Biochemist: The target is a bacterial CBS domain-containing protein: MNVKVHELMAASVVTTQPHVTVEHVRGILERNKIGAIPVVDTDGHPVGIVSATDLVADLKAGSPISSVMTEKVYTVPKYEDVSIAARVMRNHKIHRVVVTHEQQVVGILSAFDLLKLVEGHRFVAKNAPTGSKRRGGKRQ

The starting nanobody, numbered sequentially along its chain, is: QVQLVESGGGLVQAEGSLRLSCLVSGDLFSDNDVGWYRQAPGKQREFVARISYKGRILYADSVRGRFTISKDNSKKTLYLQMGSLQPEDTAVYYCRLNFDGSYWGQGTQVTVSS

Predicted starting complex, target first:
């Protein structure tokens, strides 16, 4: 497979910072119609991630997003093969990876985005029968 | 499936102490962010303390110096040692594990009488 991460990810970068409030981040997610947002430091490096489902709980609206964000962020470079991103998601049983370029967040790739690889495709069996060879191969 | 079970809540006098525990099932405990939140009646749920997956600890300002968060990976247990308790600490305390979203316990009641 020769598709790169940046070819499937959303091109626009929507991020937030640790001090921004829960209420403000909820607004960002709703306005941009996105399910998750990376949290970045002042240099643009990833320091966490927040999903819409993290914000469903009755959280104090004025709390900083750092109090509810997940600090463990899985990243892949934007020029990496999509298959590596898919493997990261499967191996760690997660639905999203943060995409980086030169250590800065440039996007997010979701398991849902990977569905673009299979739209309109015709699948063939991966494990084609090896079949026992005929004795002699020719006769037969 | 991850399950989180809090224990150790109860009734305690002001200035008293209490230790909460949260047992986490499965293999997700050691490598993920874990923390405590609380919710008083009629209030929204607020952050109390967290240990990140790298071991970095963060406290809410209202509890810094009085509460101590810790964990024991071999027992898959998160702890909250609460000291110098005040009536405003009265709440249901929830354990949280962050893994591709949030897992919450059912909570344990802490009641601080004056």
């Amino acid at each position: 497979m020769n598709v790169k991460v940046h070819e499937l990810m959303a091109a626009s970068v929507v991020t937030t910072q640790p001090h921004v409030t829960v209420e403000h981040v909820r607004g960002i997610l709703e306005r941009n119609k996105i399910g998750a947002i990376p949290v970045v430091d002042t240099d643009g490096h990833p320091v966490g991630i927040v999903s819409a489902t993290d914000l469903v709980a009755d959280l104090k609206a004025g709390s900083p997003i750092s109090s509810v964000m997940t600090e463990k962020v899985y990243t892949v470079p934007k020029y990496e093969d999509v298959s590596i991103a898919a493997r990261v998601m499967r191996n760690h049983k997660i639905h999203r990876v943060v995409v980086t370029h030169e250590q800065q967040v440039v996007g997010i790739l979701s398991a849902f985005d990977l569905l673009k690889l299979v739209e309109g495709h015709r699948f063939v069996a991966k494990n084609a029968p090896t079949g026992s060879k005929r004795r002699g191969g020719k006769r037969q | 499936q991850v399950q989180l079970v809090e224990s150790g809540g109860g009734l305690v006098q002001a200035e008293g102490s209490l230790r909460l525990s949260c047992l986490v099932s499965g293999d997700l405990f050691s490598d993920n962010d874990v923390g405590w939140y609380r919710q008083a009646p009629g209030k929204q749920r607020e952050f109390v303390a967290r240990i990140s997956y790298k071991g970095r600890i963060l406290y809410a300002d209202s509890v810094r110096g009085r509460f101590t968060i810790s964990k024991d990976n071999s027992k898959k247990t998160l702890y909250l040692q609460m000291g110098s308790l005040q009536p405003e600490d009265t709440a249901v305390y929830y354990c949280r594990l962050n893994f591709d979203g949030s897992y919450w316990g059912q909570g344990t009641q802490v009641t601080v009488s004056s």

Structural biologist: Every structure and outcome here comes from computation, with no measured affinities behind it.

Biochemist: Does Y53R, in CDR2, increase predicted binding, decrease it or leave it unchanged?

Structural biologist: It decreases it sharply. The binder's Tyr53 rests against the target's Glu71 and Lys72. Arginine might seem a partner for that glutamate, yet no reliable complex emerges, suggesting the aromatic ring matters.

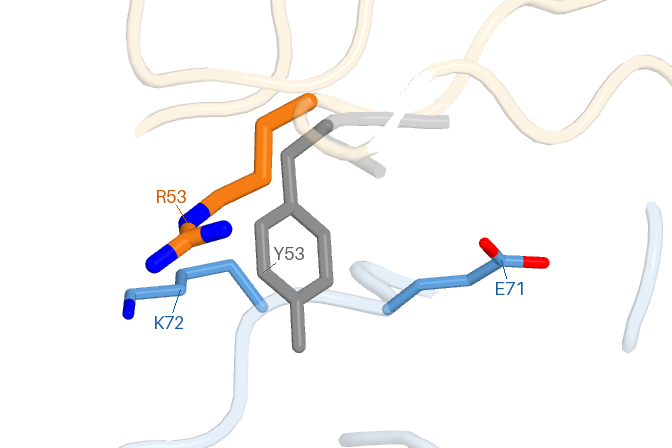
Y53R beside the target's Glu71 and Lys72, with the old side chain gray, the new one orange and target residues blue. Throughout, dashed lines are the polar contacts of just the one model drawn; the text counts only contacts that most of the models share.

Biochemist: What's the predicted binding outcome of Y53P?

Structural biologist: A large reduction, again without a dependable model. Proline offers no broad face to the target's Glu71 and Lys72, and may distort the loop.

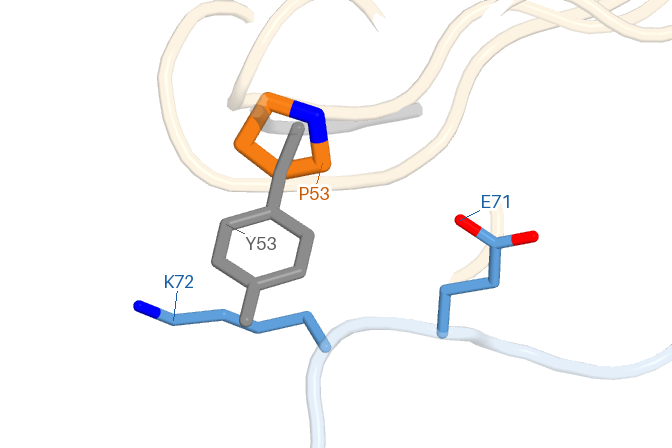
Y53P with the target's Glu71 and Lys72.

Biochemist: Is complex formation predicted to be favoured or disfavoured by N32S/R96S?

Structural biologist: Strongly disfavoured, and the binder's placement becomes uncertain. Its Asn32, in CDR1, only grazes the target's Lys72, whereas its Arg96, in CDR3, forms a salt bridge with the target's Asp54 and both packs and hydrogen-bonds against Val68. Losing arginine is the likelier cause, though the swaps come together.

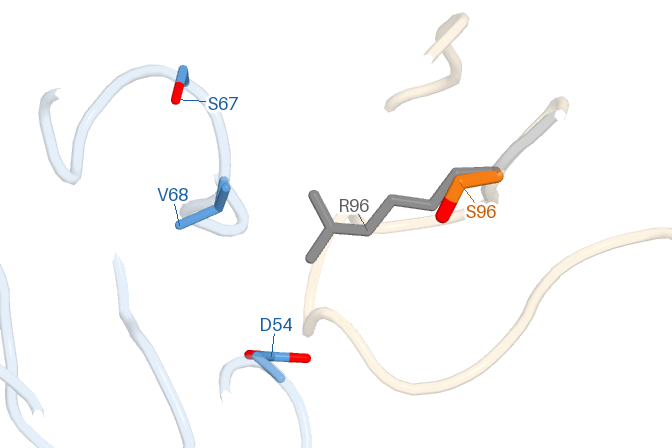
R96S, overlaid on the earlier pose, with the target's Asp54, Ser67 and Val68.

Biochemist: How would you classify the predicted effect of L28T/N32R, both in CDR1?

Structural biologist: Increased binding, making this the incumbent. The longer Arg32 reaches the backbone of the target's His92 with a hydrogen bond, while position 28 makes no lasting contact either way. The binder's Asp33 takes over from Asp31 in bonding to the target's Lys72 backbone, and its Asn98 loses some contact. The new reach plausibly helps, but neither swap is isolated.

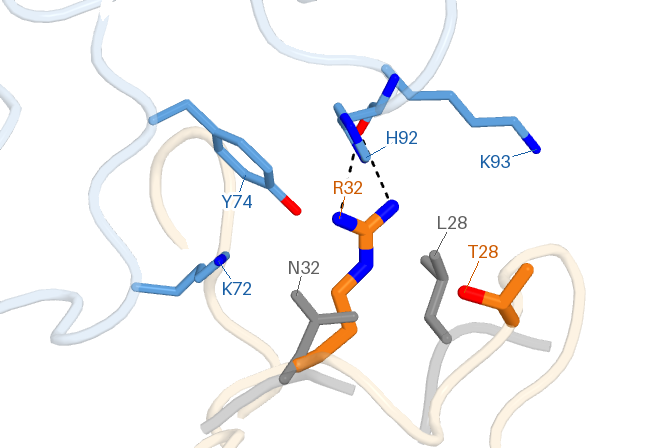
N32R and L28T with the target's Lys72, Tyr74, His92 and Lys93.

Biochemist: What outcome is predicted for Y53D/G101H?

Structural biologist: A large reduction. The binder's Asp53 still meets the target's Lys72 but loses the packing on Glu71, whose charge may repel it. In CDR3, His101 only brushes the target, as glycine does.

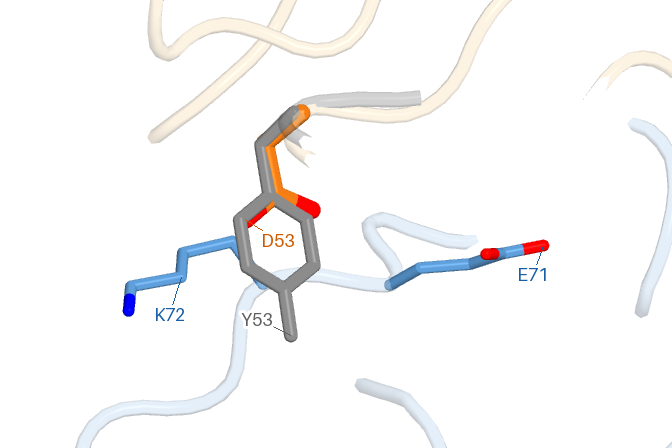
Y53D with the target's Glu71 and Lys72.

Biochemist: Do the predictions favour the complex with G101E/S102D?

Structural biologist: They strongly disfavour it and give no trustworthy arrangement. The binder's Ser102 hydrogen-bonds to the target's Asp54, and Gly101 lies close by. Adding carboxylates beside that acid probably causes repulsion.

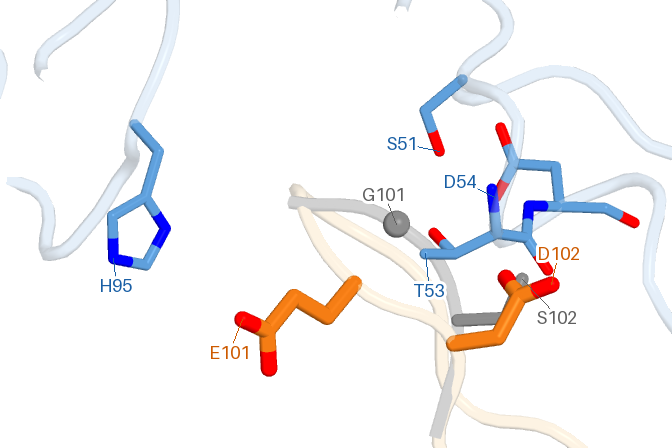
G101E and S102D with the target's Ser51, Thr53, Asp54 and His95.

Biochemist: Does predicted binding rise, fall or hold with D31N/D33N?

Structural biologist: It falls steeply. The binder's Asp33 sits near the target's Glu71, so neutralising it looks attractive, but it also hydrogen-bonds to the backbone of Glu71 and Lys72. Asn33 loses those bonds, and Asn31 loses a faint contact with the target's Tyr74. The backbone bonds may outweigh the charge penalty.

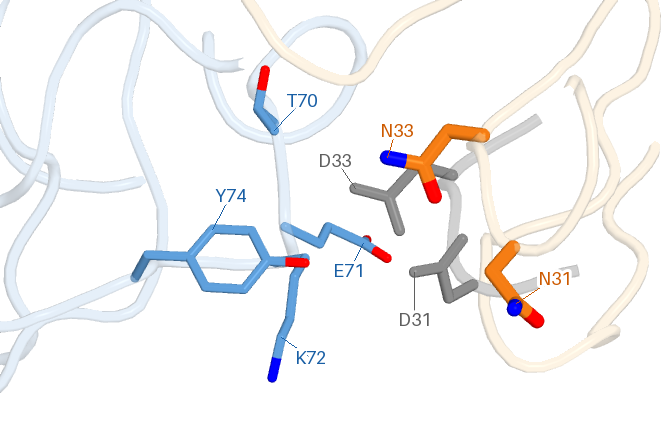
D33N and D31N with the target's Thr70, Glu71, Lys72 and Tyr74.

Biochemist: What's the computed outcome of Y53W/N98Q?

Structural biologist: No meaningful shift, so the incumbent stays. Tryptophan covers the target's Glu71 and Lys72 as tyrosine does. In CDR3, Gln98 keeps asparagine's hydrogen bond to the target's Thr70 and also reaches the backbone of Val68 and Met69. Extra contacts need not bring a net gain.

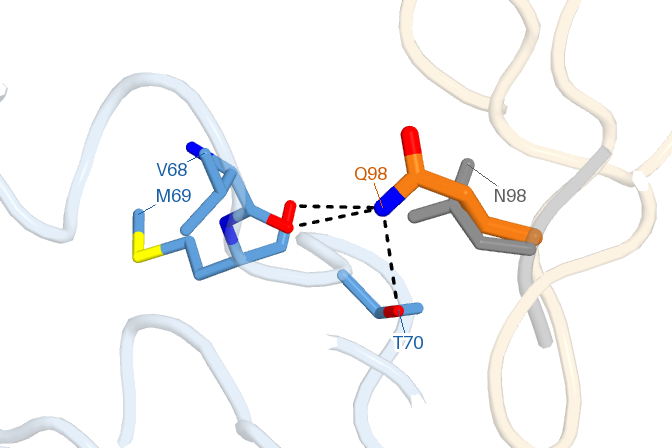
N98Q with the target's Val68, Met69 and Thr70.

Biochemist: Is the modelled complex favoured or disfavoured by Y53W/L58K?

Structural biologist: Favoured, and both swaps carry forward. The binder's Trp53 keeps the aromatic packing, while position 58, also in CDR2, has no persistent contact before or after. Its Asp33 is no longer close in charge to the target's Glu71, but Ser52 loses its bond there. The contacts don't settle which swap helps.

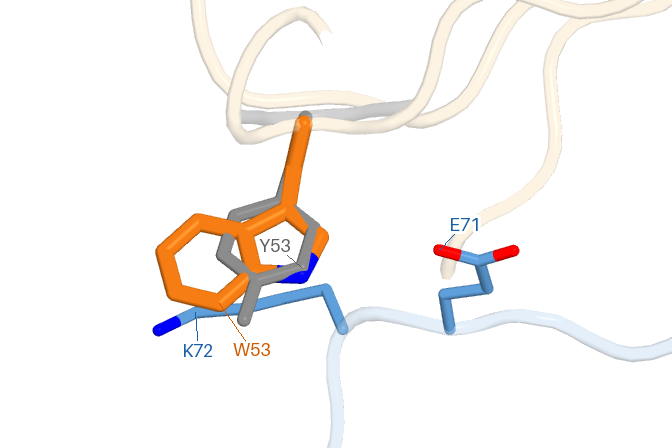
Y53W with the target's Glu71 and Lys72.

Biochemist: Classify the predicted effect of W53Y/N98Y on binding.

Structural biologist: Decreased. The binder's Tyr98 trades the hydrogen bond to the target's Thr70 for one to the Ser67 backbone, and lies along Val68, Met69 and Thr70. A ring may suit this polar spot poorly, but reverting Trp53 could also contribute.

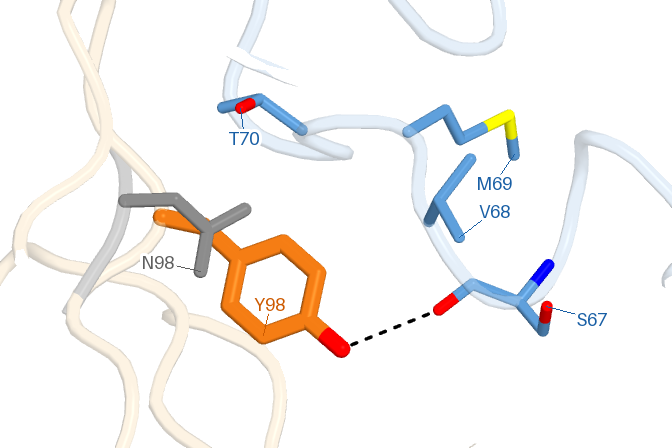
N98Y with the target's Ser67, Val68, Met69 and Thr70.

Biochemist: And the predicted outcome of W53Y/D100R?

Structural biologist: A large reduction. The binder's Asp100, in CDR3, packs against the target's Ile94 and His95 and bonds to the latter's backbone and side chain. Arg100 loses Ile94 and the backbone bond, and brings positive charge beside the target's Lys93. The binder's Arg32 also releases His92. Charge mismatch is plausible, with the reversion again a complication.

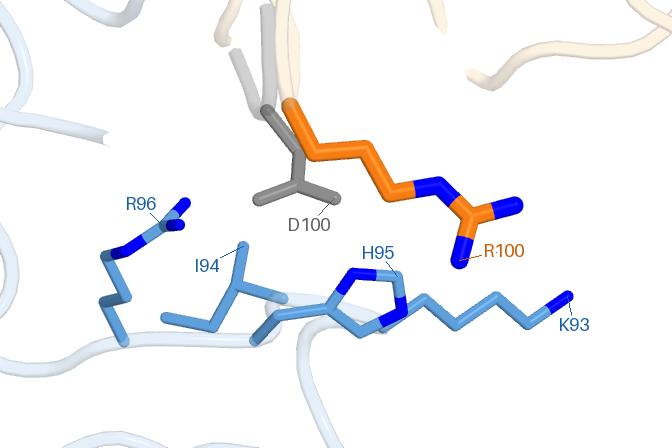
D100R with the target's Lys93, Ile94, His95 and Arg96.

Biochemist: Is complex formation expected to be favoured by R56E/R96K?

Structural biologist: Disfavoured. In CDR2, Glu56 replaces a salt bridge to the target's Glu71 with a like-charge encounter. The binder's Lys96 retains the bond to the target's Val68 backbone but loses the packing there and the bridge to Asp54. Either swap could be responsible.

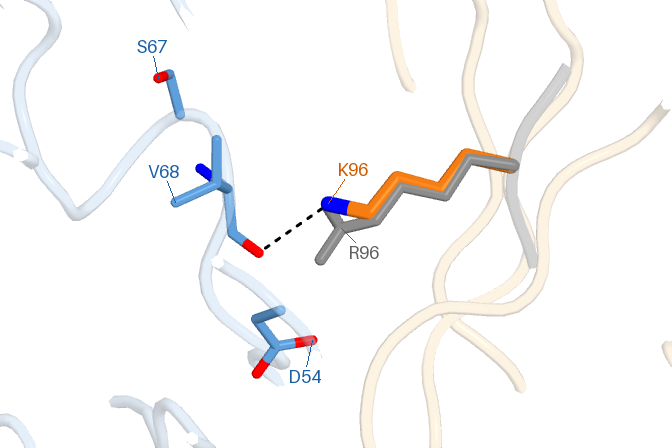
R96K with the target's Asp54, Ser67 and Val68.

Biochemist: Is predicted binding increased, decreased or unchanged by D33I/F99M?

Structural biologist: Greatly decreased. The binder's Ile33 nestles against the target's Thr70 and Glu71, but its side chain cannot make aspartate's bonds to the backbone. In CDR3, Met99 leans on the target's Lys93 just as phenylalanine does, so suspicion falls on position 33.

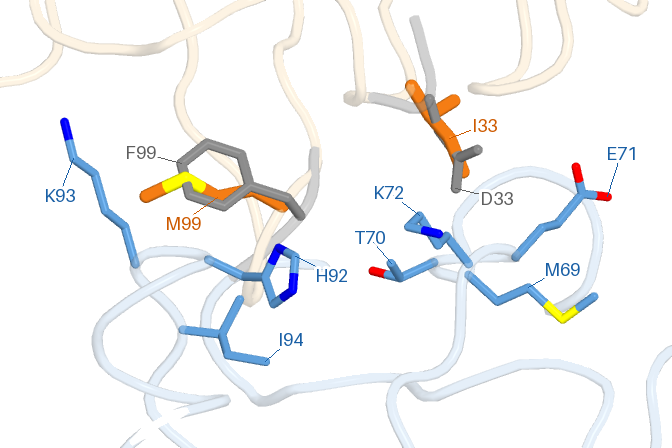
D33I and F99M with the target's Met69 through Lys72 and His92 through Ile94.

Biochemist: What's the predicted outcome of K54D?

Structural biologist: An improvement, giving a new incumbent. This CDR2 position makes no steady contact with either side chain, though the binder's Ser52 regains its hydrogen bond to the target's Glu71. The effect is presumably indirect, perhaps through loop shape or overall charge.

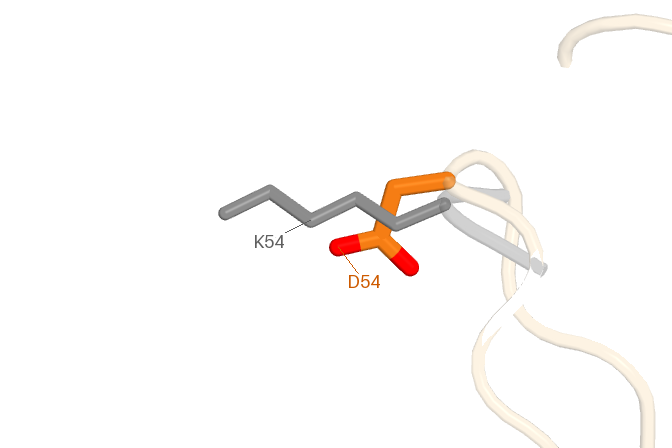
K54D, with no target residue near enough to be drawn.

Biochemist: Do the predictions favour or disfavour D33I/F99W?

Structural biologist: They strongly disfavour it. The binder's Trp99 leaves the target's Lys93 for Lys72 and Tyr74 and bonds to the His92 backbone, which Arg32 releases. Ile33 again forfeits the backbone bonds, and the binder's Arg56 loses its salt bridge. Every variant replacing Asp33 fares badly, though each carries another swap.

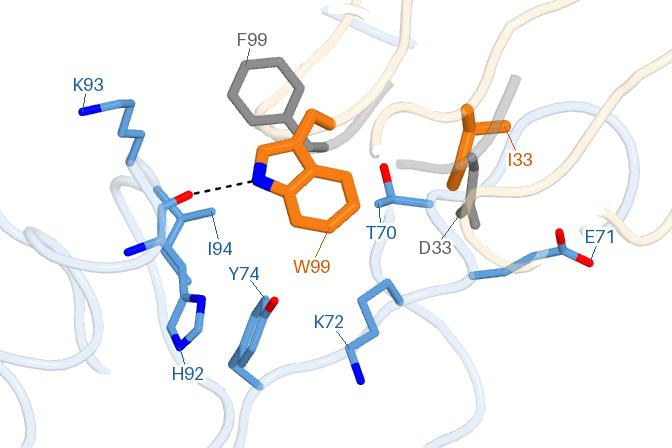
F99W and D33I with the target's Thr70 through Lys72, Tyr74 and His92 through Ile94.

Biochemist: How do you classify predicted binding with R96H/N98I?

Structural biologist: Sharply decreased, with no convincing complex to inspect. Histidine is shorter than arginine and mostly neutral, so probably cannot bridge to the target's Asp54, and isoleucine's side chain cannot hydrogen-bond to Thr70.

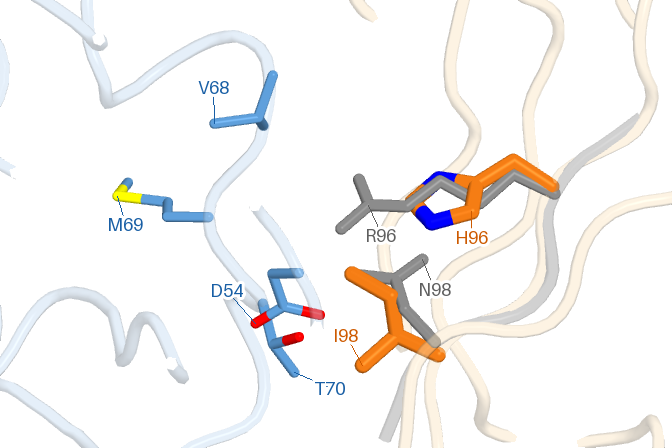
R96H and N98I, overlaid on the earlier pose, with the target's Asp54, Val68, Met69 and Thr70.

Biochemist: What binding outcome is computed for R96Y/N98L?

Structural biologist: A large reduction, and the docking is again unresolved. Tyrosine supplies bulk without charge for the target's Asp54, and leucine offers Thr70 no polar partner. Both sites seem to need more than packing.

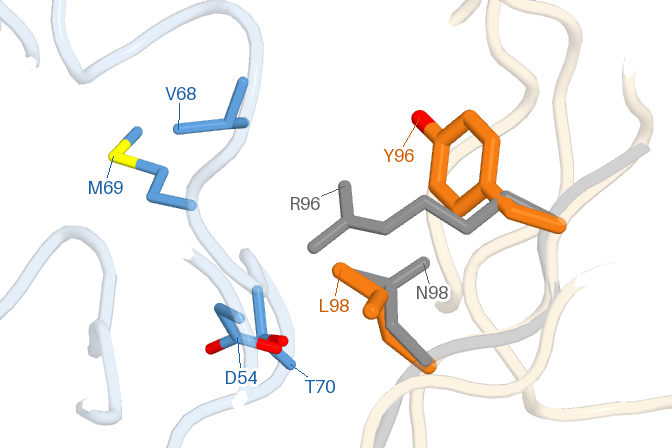
N98L and R96Y, overlaid on the earlier pose, with the target's Asp54, Val68, Met69 and Thr70.

Biochemist: Which design is best overall?

Structural biologist: The one carrying L28T/N32R/Y53W/K54D/L58K, predicted to be far better than the start, with a confidently modelled interface: QVQLVESGGGLVQAEGSLRLSCLVSGDTFSDRDVGWYRQAPGKQREFVARISWDGRIKYADSVRGRFTISKDNSKKTLYLQMGSLQPEDTAVYYCRLNFDGSYWGQGTQVTVSS

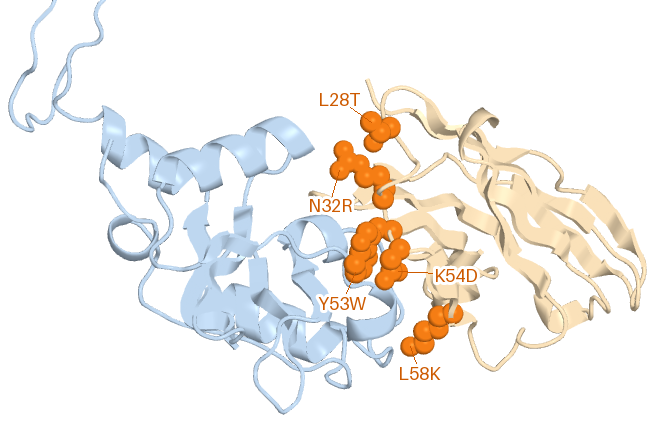
The final complex, with the target pale blue, the binder pale orange and side chains that differ from the start as orange spheres.

Biochemist: What does this target want from a binder?

Structural biologist: The predictions favour an aromatic ring at binder position 53 over the target's Glu71 and Lys72, with Arg50 and Arg56 pairing with that glutamate and Asp33 bonding to the backbone there. They favour binder Arg96 and Ser102 against the target's Asp54, an amide at 98 for Thr70, Asp100 for His95, and Arg32 reaching His92. The binder's framework residues Tyr37, Gln39, Gln44, Arg45 and Phe47 engage the target's Asp58 to Ala61 stretch and Ser67, but no variant tests them.

The predictions argue against acids facing the target's Asp54, arginine at binder position 100, and replacing Asp33, Arg96 or the ring at 53. Much of that evidence comes from paired swaps, so individual assignments remain inferences.